The target was a DUF4352 domain-containing protein from Streptomyces. The site modelled for its binder, a nanobody of 116 residues, consisted mainly of loops and neighbouring strands. All structures and binding outcomes described here were predictions, with no experimental affinity data behind them.

Target sequence: MHNRSIRRTRRTAAALLCAAGLALGATACNEDTAQDAGSSESPAKDKKPTAPASKGSDTGNNGGSGSDQDSGGTGGTDDKAVDADANKTIPLGQKSALTYKRSKKVATLEVAAQSVAKGSQADLSGLRLESEAKSLQPYYVTMTFKNIGDNSLKYPFLNTPTSLRDGKGNGAKTLITSDDAVKSCPGKDPDDFGPGANATICKIFLLPKGETPSVVYYTGDFDKGPVYWKATKD

Starting nanobody: EVQLVESGGGLVQAGGSLRLFCAASGFTFSNANVAWLRQAPGKRREWVALILVGIGINYADSVKDRFTISRDNAKNTVSLQMNSLKPEDTAIYFCARIDDSDNILWGQGTQVTVSS

A model of the two together, with the target as the first chain:
Amino acid sequence: MHNRSIRRTRRTAAALLCAAGLALGATACNEDTAQDAGSSESPAKDKKPTAPASKGSDTGNNGGSGSDQDSGGTGGTDDKAVDADANKTIPLGQKSALTYKRSKKVATLEVAAQSVAKGSQADLSGLRLESEAKSLQPYYVTMTFKNIGDNSLKYPFLNTPTSLRDGKGNGAKTLITSDDAVKSCPGKDPDDFGPGANATICKIFLLPKGETPSVVYYTGDFDKGPVYWKATKD
Amino acid sequence: EVQLVESGGGLVQAGGSLRLFCAASGFTFSNANVAWLRQAPGKRREWVALILVGIGINYADSVKDRFTISRDNAKNTVSLQMNSLKPEDTAIYFCARIDDSDNILWGQGTQVTVSS
Repeated sequence: MHNRSIRRTRRTAAALLCAAGLALGATACNEDTAQDAGSSESPAKDKKPTAPASKGSDTGNNGGSGSDQDSGGTGGTDDKAVDADANKTIPLGQKSALTYKRSKKVATLEVAAQSVAKGSQADLSGLRLESEAKSLQPYYVTMTFKNIGDNSLKYPFLNTPTSLRDGKGNGAKTLITSDDAVKSCPGKDPDDFGPGANATICKIFLLPKGETPSVVYYTGDFDKGPVYWKATKD
Repeated sequence: EVQLVESGGGLVQAGGSLRLFCAASGFTFSNANVAWLRQAPGKRREWVALILVGIGINYADSVKDRFTISRDNAKNTVSLQMNSLKPEDTAIYFCARIDDSDNILWGQGTQVTVSS
């Protein structure tokens, strides 16, 4: 299948040139600030992120300081190479080792889409949803993360890169809430995510009734492309 | 290039009001998911208010009924009206756009300081 939705327009070939184009030298331009998010701006009808370089930057995640690398290193990966599943679809629950890169923050993570569960509008009753959204079917995607590298992440948005697509290829709408707003789908990212740390994080998606999830995907590094999981077990 | 620039921050007494603005260049806010987040000293950045296309507007419980997010498509801006400000609202406030793949573009932030 083509990854046109991914905008292969660019860009990597220009990566070095991009760095040369700005006075903000590589060191500074990857701060939380002006760095563009590498907006792998998802193509409208595509939703596949091999997004454009740009300077994909995880600009919001640089809140931390200090060295938080004290978690017990419990490596648990299969012996696949990091990013070996990029642009591939793997079974639900299967772990994938991938590069997580946002701005200057780089880590090696083991990620899995553990489950895609049908939710209930009753779980969302504390939110102010428009009438259209009240007619949609919630789905809860539970992701697991383990830091299998040596770098710590402070205040990461680990689960933001998770997306859901239905069987017709349409992207599900993401319901973003404050922490703890939906108890059946806890979505809080960890404050400190050092070597060996684990996190289980839920994300809420909405689809029209009658449509069902087909794939979950996660883009750790826009230069490498996403990993996809089948949304149902075989 | 695509950028977001926040403005309108400053020092205000408790009980006062401020209005923040976010201007975009390189894209338009119409039909985009947009948000305000904030980061207090020593804390993580948290969602404050969101406009989610086709879903609605959501607020953190701590600011519900005091803050109002709005979008002005003619001016290509998003704003955050903050009323009844409290010292715990002191933070750097960031504007964000969330694209269809849930990637987030951030601004540089604007400081809000609420004195008691």

Residues were numbered sequentially along each chain, without an antibody numbering scheme. In the starting model, the nanobody's W47, L50, L52 and I98 gathered around target I176, while its CDR3 residue D102 bonded to target S163, T174 and K203. Framework residue R44 lay against target Y155 and formed a salt bridge with target D191. Each variant was made from the best design then available, termed the parent sequence.

The effect of D99→Q was to reduce predicted binding. Neither side chain at this CDR3 position held a steady contact with the target, but the pose shifted and the nanobody's D102 lost its hydrogen bond and packing with target T174. The aspartate may therefore have helped indirectly, by positioning the loop, and it was retained.

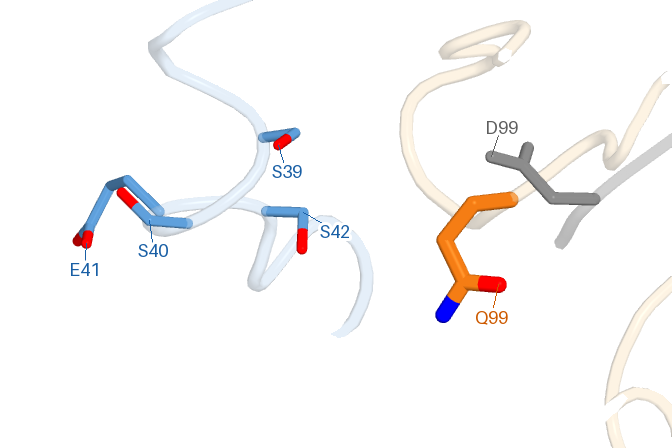
D99→Q near target S39, S40, E41 and S42, with the old side chain in gray, the new one in orange and target residues in blue. Here and below, any dashes link polar atoms that lie close in one sampled model; the description keeps to bonds found in a majority of the models.

Between the parent sequence and the G54→N + D99→E variant, the better predicted binder was by far the parent. G54, in CDR2, had only grazed target E130, E132, A133 and K173, and the variant could not be placed reliably on the target. Losing glycine's backbone freedom may have disturbed CDR2, although this could not be separated from the effect of lengthening the acid at position 99.

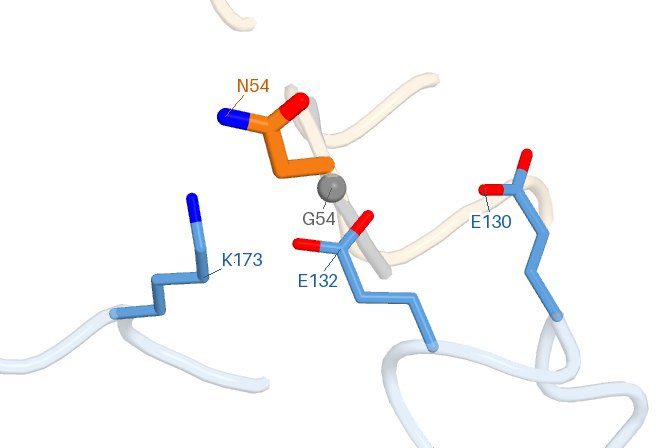
G54→N, with the variant laid onto the parent's pose beside target E130, E132 and K173.

Introduced into the parent sequence, I55→V + I104→L produced a loss in computed binding. At CDR2 position 55, the shorter valine kept the backbone hydrogen bond to target E130 and still met K173 and L206, but no longer packed against A133 or L175. In CDR3, I104 had rested on target T160, whereas leucine merely brushed target F157. The pose moved, and the nanobody's R44 lost its bond to the backbone of target P190. Both conservative edits thus thinned the packing, and either could have been responsible.

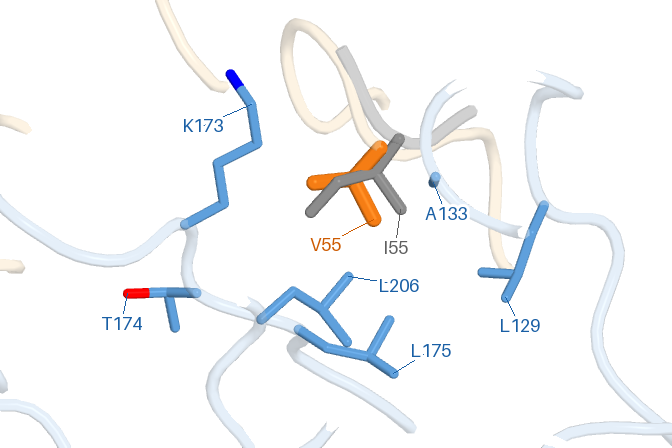
I55→V among target L129, A133, K173, T174, L175 and L206.

For L52→F, the predicted effect on binding was strongly unfavorable. The CDR2 leucine had lain against target L175 and I176, and with phenylalanine no dependable complex emerged. Since both residues are hydrophobic, the likelier difficulty was shape: a rigid ring may not have fitted where a branched aliphatic chain did.

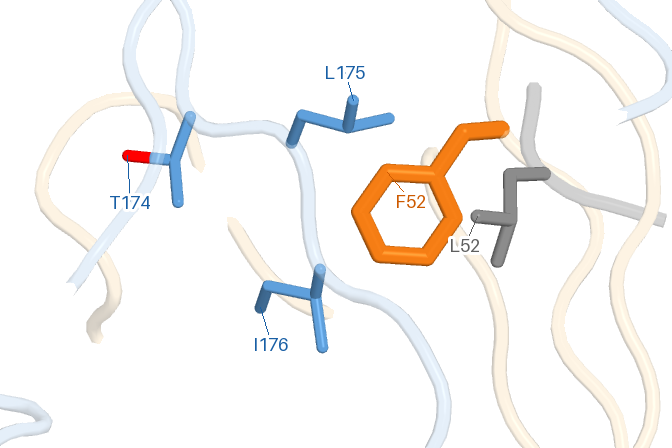
L52→F beside target T174, L175 and I176.

F29→L + I104→F, when compared with the parent sequence, produced much looser modelled binding. F29, in CDR1, had no lasting target contact, while I104 had packed against target T160. The variant's placement was too uncertain to show new contacts. Crowding at position 104 was one plausible cause, and altered packing within the nanobody at position 29 another.

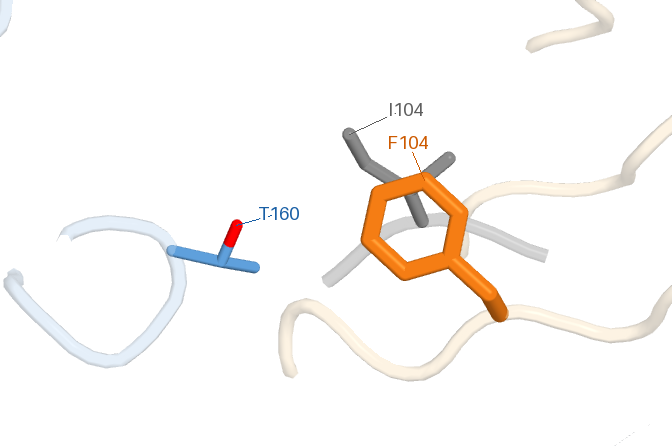
I104→F beside target T160.

What L52→Y did was to reduce predicted binding sharply. As with phenylalanine, leucine's packing against target L175 and I176 gave way to an unresolved pose. The added hydroxyl offered no rescue, which strengthened the inference that this position had little room for an aromatic ring.

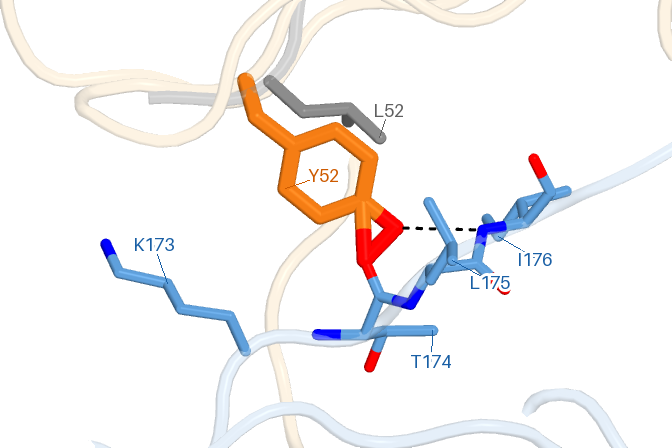
L52→Y beside target K173, T174, L175 and I176.

Of the parent sequence and the N58→V + N103→K variant, the better predicted binder was the variant, by a wide margin. In CDR2, N58 had only skirted target L127, R128, L175 and I176; in the shifted pose, valine packed against target T177, plausibly extending the nonpolar patch around I176. In CDR3, N103 had lain against target F222, whereas lysine found no steady partner. The contacts pointed toward valine, but neither edit was tested alone. Both were carried forward.

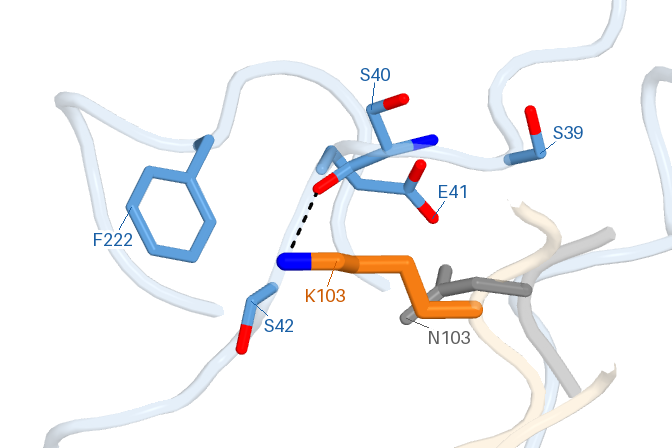
N103→K with target S39, S40, E41, S42 and F222.

Introduced into this new parent sequence, D99→W + K103→Q produced a large loss in expected binding. Both CDR3 positions, previously without steady contacts, now touched target P49, and glutamine also reached target F222. As the pose changed, the nanobody's K64 gained a bond to the backbone of target G126. Its D102, however, exchanged hydrogen bonds to target S163 and T174 and the salt bridge to K203 for packing against T160 and P161. The added contacts apparently did not repay the loss of that polar network.

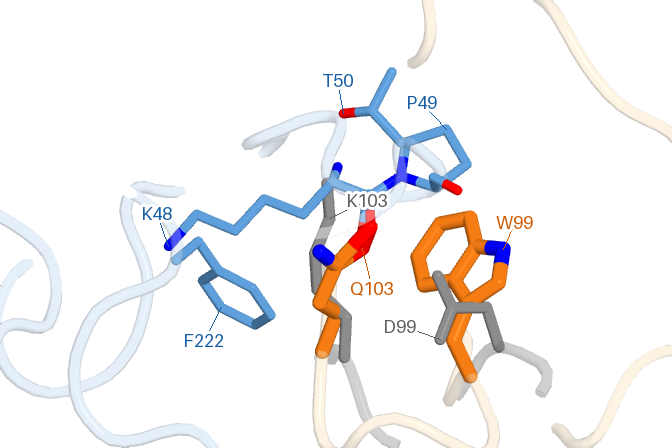
D99→W + K103→Q, with the parent laid onto the variant's pose near target K48, P49, T50 and F222.

The computed effect of I104→Y on binding was strongly unfavorable. Isoleucine had sat against target T160, and tyrosine left the nanobody without a credible placement. This single edit suggested that a bulky ring suited position 104 poorly, consistent with the earlier variant carrying phenylalanine there.

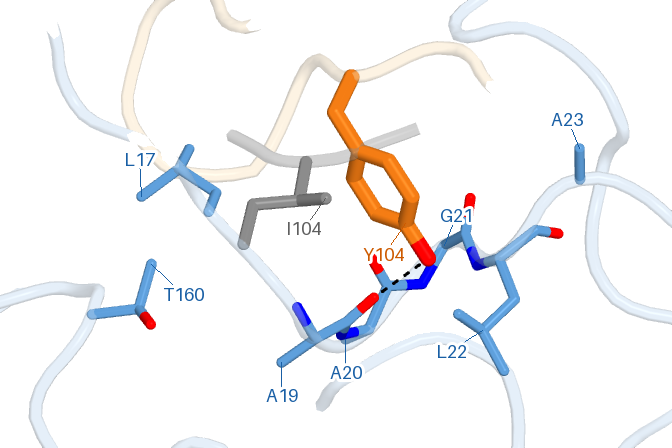
I104→Y with target T160, L17 and A19 to A23.

S101→D, when compared with the parent sequence, produced tighter predicted binding and was kept. The CDR3 serine had made only glancing contact with target S163 and Y217. After a shift in pose, aspartate packed against and hydrogen-bonded to Y217, formed a salt bridge with target R165, and bonded through its backbone to S163. A carboxylate seemed well matched to the neighbouring hydroxyl and positive charge, enough to outweigh the lost packing between the nanobody's I55 and target A133.

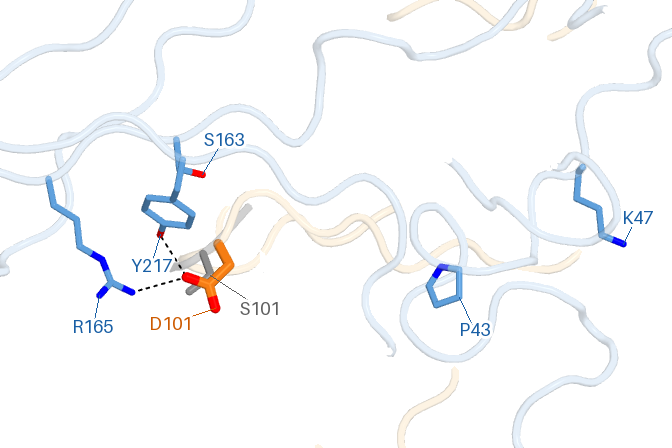
S101→D with target P43, K47, S163, R165 and Y217.

The effect of I104→D was to reduce modelled binding greatly. In the parent, isoleucine packed against target T160 and shared a backbone hydrogen bond with target S40; with aspartate, no reliable pose was found. A short, charged side chain presumably could not replace that packing and would have been costly to remove from water.

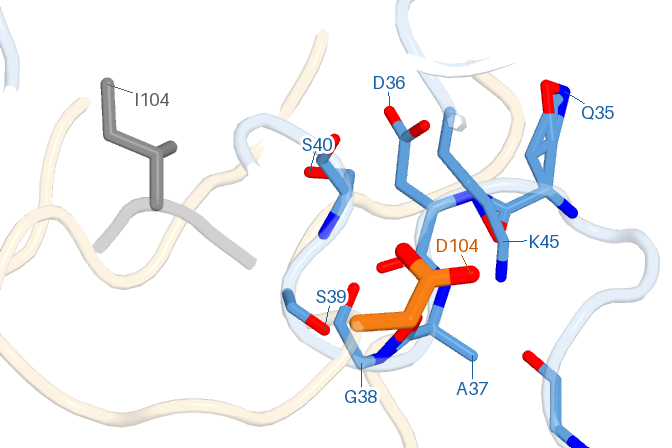
I104→D, with the variant laid onto the parent's pose near target N30, Q35 to S40 and K45.

Between the parent sequence and the V53→Y + D102→N variant, the better predicted binder was the variant. CDR2 position 53 made only marginal contact with target K173 before and after. At position 102, asparagine gave up the salt bridge to target K203 but kept the hydrogen bonds to S163 and T174, adding a bond to the backbone of T162 and packing against P161. Unlike a carboxylate, an amide can donate hydrogen bonds, which may have suited this pocket. The adjusted pose also restored a bond from the nanobody's R44 to the backbone of target P156. Both edits entered the parent sequence, their separate contributions unknown.

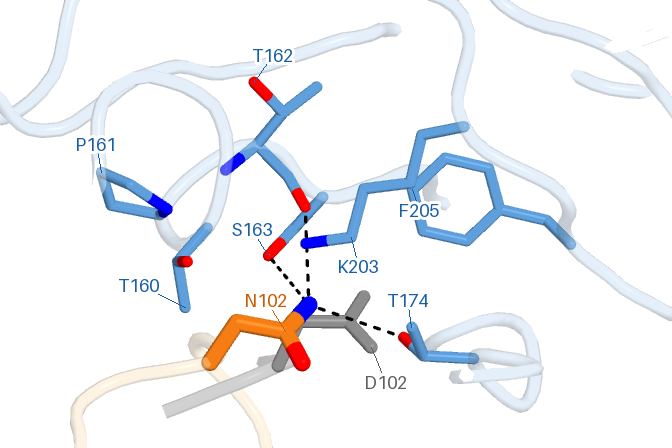
D102→N among target T160, P161, T162, S163, T174, K203 and F205.

Introduced into that parent sequence, I51→F + I55→S produced a loss in predicted binding. CDR2 position 51 had no steady target contact in either form. Serine at position 55 preserved the backbone bond to target E130 but lost isoleucine's packing against K173, L175 and L206. The pose shifted, removing the bond from nanobody R44 to target P156, as well as the packing of L52 against target I176 and of N102 against target T174. As with valine, a smaller residue at position 55 appeared to underfill the site, although a second edit again prevented firm attribution.

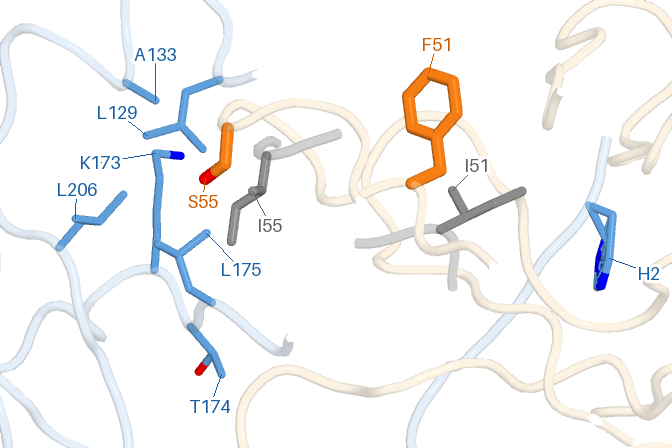
I51→F + I55→S with target residues including L129, A133, K173, L175 and L206.

For I98→W + D101→Y, the expected effect on binding was strongly unfavorable. Tryptophan still packed against target I176, and tyrosine lay against target Y217 and P226, but the hydrogen bonds from position 101 to target S163 and Y217 disappeared. In the altered pose, framework residues L37 and R45 left target F157, R44 lost its bond to target P156, and the nanobody's K64 approached the like-charged target R128. The two larger CDR3 side chains may have displaced the framework from its contacts.

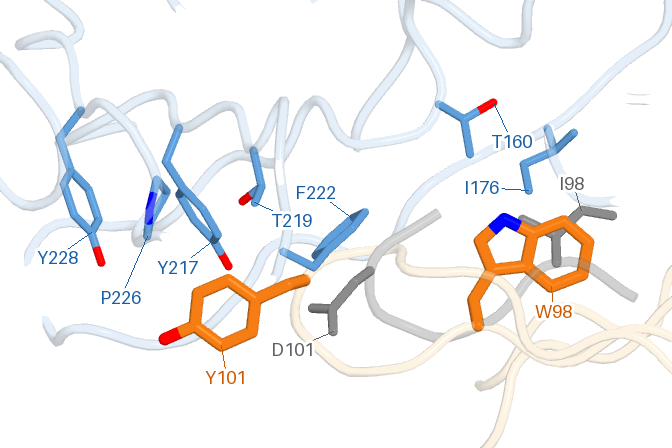
I98→W + D101→Y with target residues including T160, I176, Y217, F222 and P226.

D101→N + K103→Y, when compared with the parent sequence, produced far looser computed binding. In the parent, D101 bonded to target S163 and Y217, and K103 had by now settled against target F222. The variant gave no trustworthy pose, so contacts could not distinguish the cost of neutralising position 101 from that of placing a ring at 103.

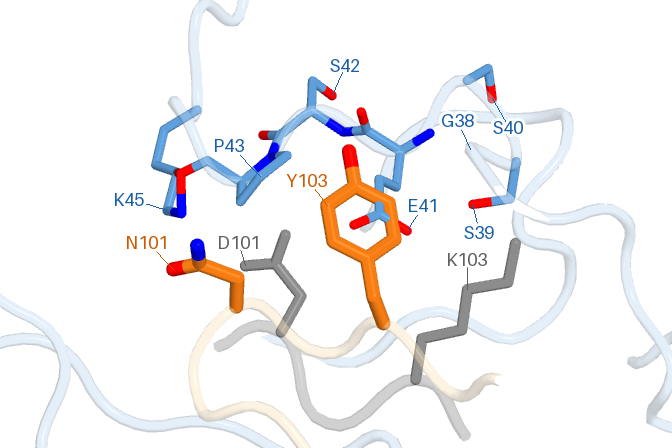
D101→N + K103→Y, with the variant laid onto the parent's pose near target G38 to P43 and K45.

What N102→Y + K103→Y did was to reduce predicted binding severely. N102 had fitted among target P161, T162, S163 and T174, with K103 against target F222, and the variant could not be positioned with confidence. Tyrosine was probably too large to reproduce the amide's hydrogen bonds, though the tyrosine at 103, shared with the preceding variant, could also have been responsible.

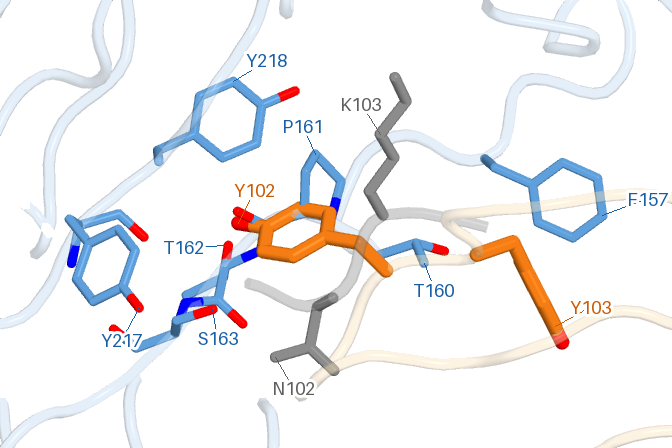
N102→Y + K103→Y, with the variant laid onto the parent's pose near target F157, T160 to S163, Y217 and Y218.

The best design overall carried V53→Y + N58→V + S101→D + D102→N + N103→K. Its interface was modelled with confidence, and it was predicted to bind far better than the starting nanobody.

Final sequence: EVQLVESGGGLVQAGGSLRLFCAASGFTFSNANVAWLRQAPGKRREWVALILYGIGIVYADSVKDRFTISRDNAKNTVSLQMNSLKPEDTAIYFCARIDDDNKILWGQGTQVTVSS

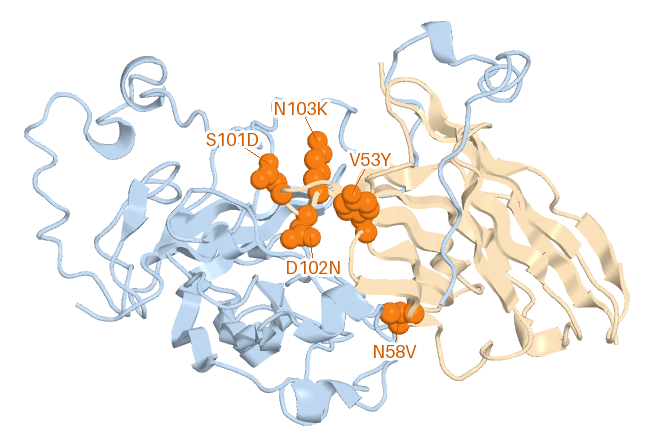
The whole final complex, with the target in pale blue, the nanobody in pale orange and side chains that differ from the start as orange spheres.

Taken together, the predictions favored a binder that covered target L175 and I176 with hydrophobic side chains at positions 47, 50, 52 and 98, with isoleucine at 55 reaching target K173 and L206 and isoleucine at 104 against target T160. Valine at 58, tyrosine at 53 and lysine at 103 belonged to favorable pairs but were never isolated. In CDR3, the models favored compact polar residues: aspartate at 101 toward target Y217 and, on the evidence of a paired edit, asparagine at 102 toward target T162, S163 and T174. The framework completed the interface, with R44 engaging target Y155, P156, P190 and D191, and L37, R45, W47 and W106 surrounding target F157. The clearest changes to avoid were aromatic rings at binder positions 52 and 104, an acid at 104, and glutamine in place of D99. Less directly, the predictions also disfavored shrinking I55 and adding CDR3 bulk at the expense of the loop's hydrogen bonds.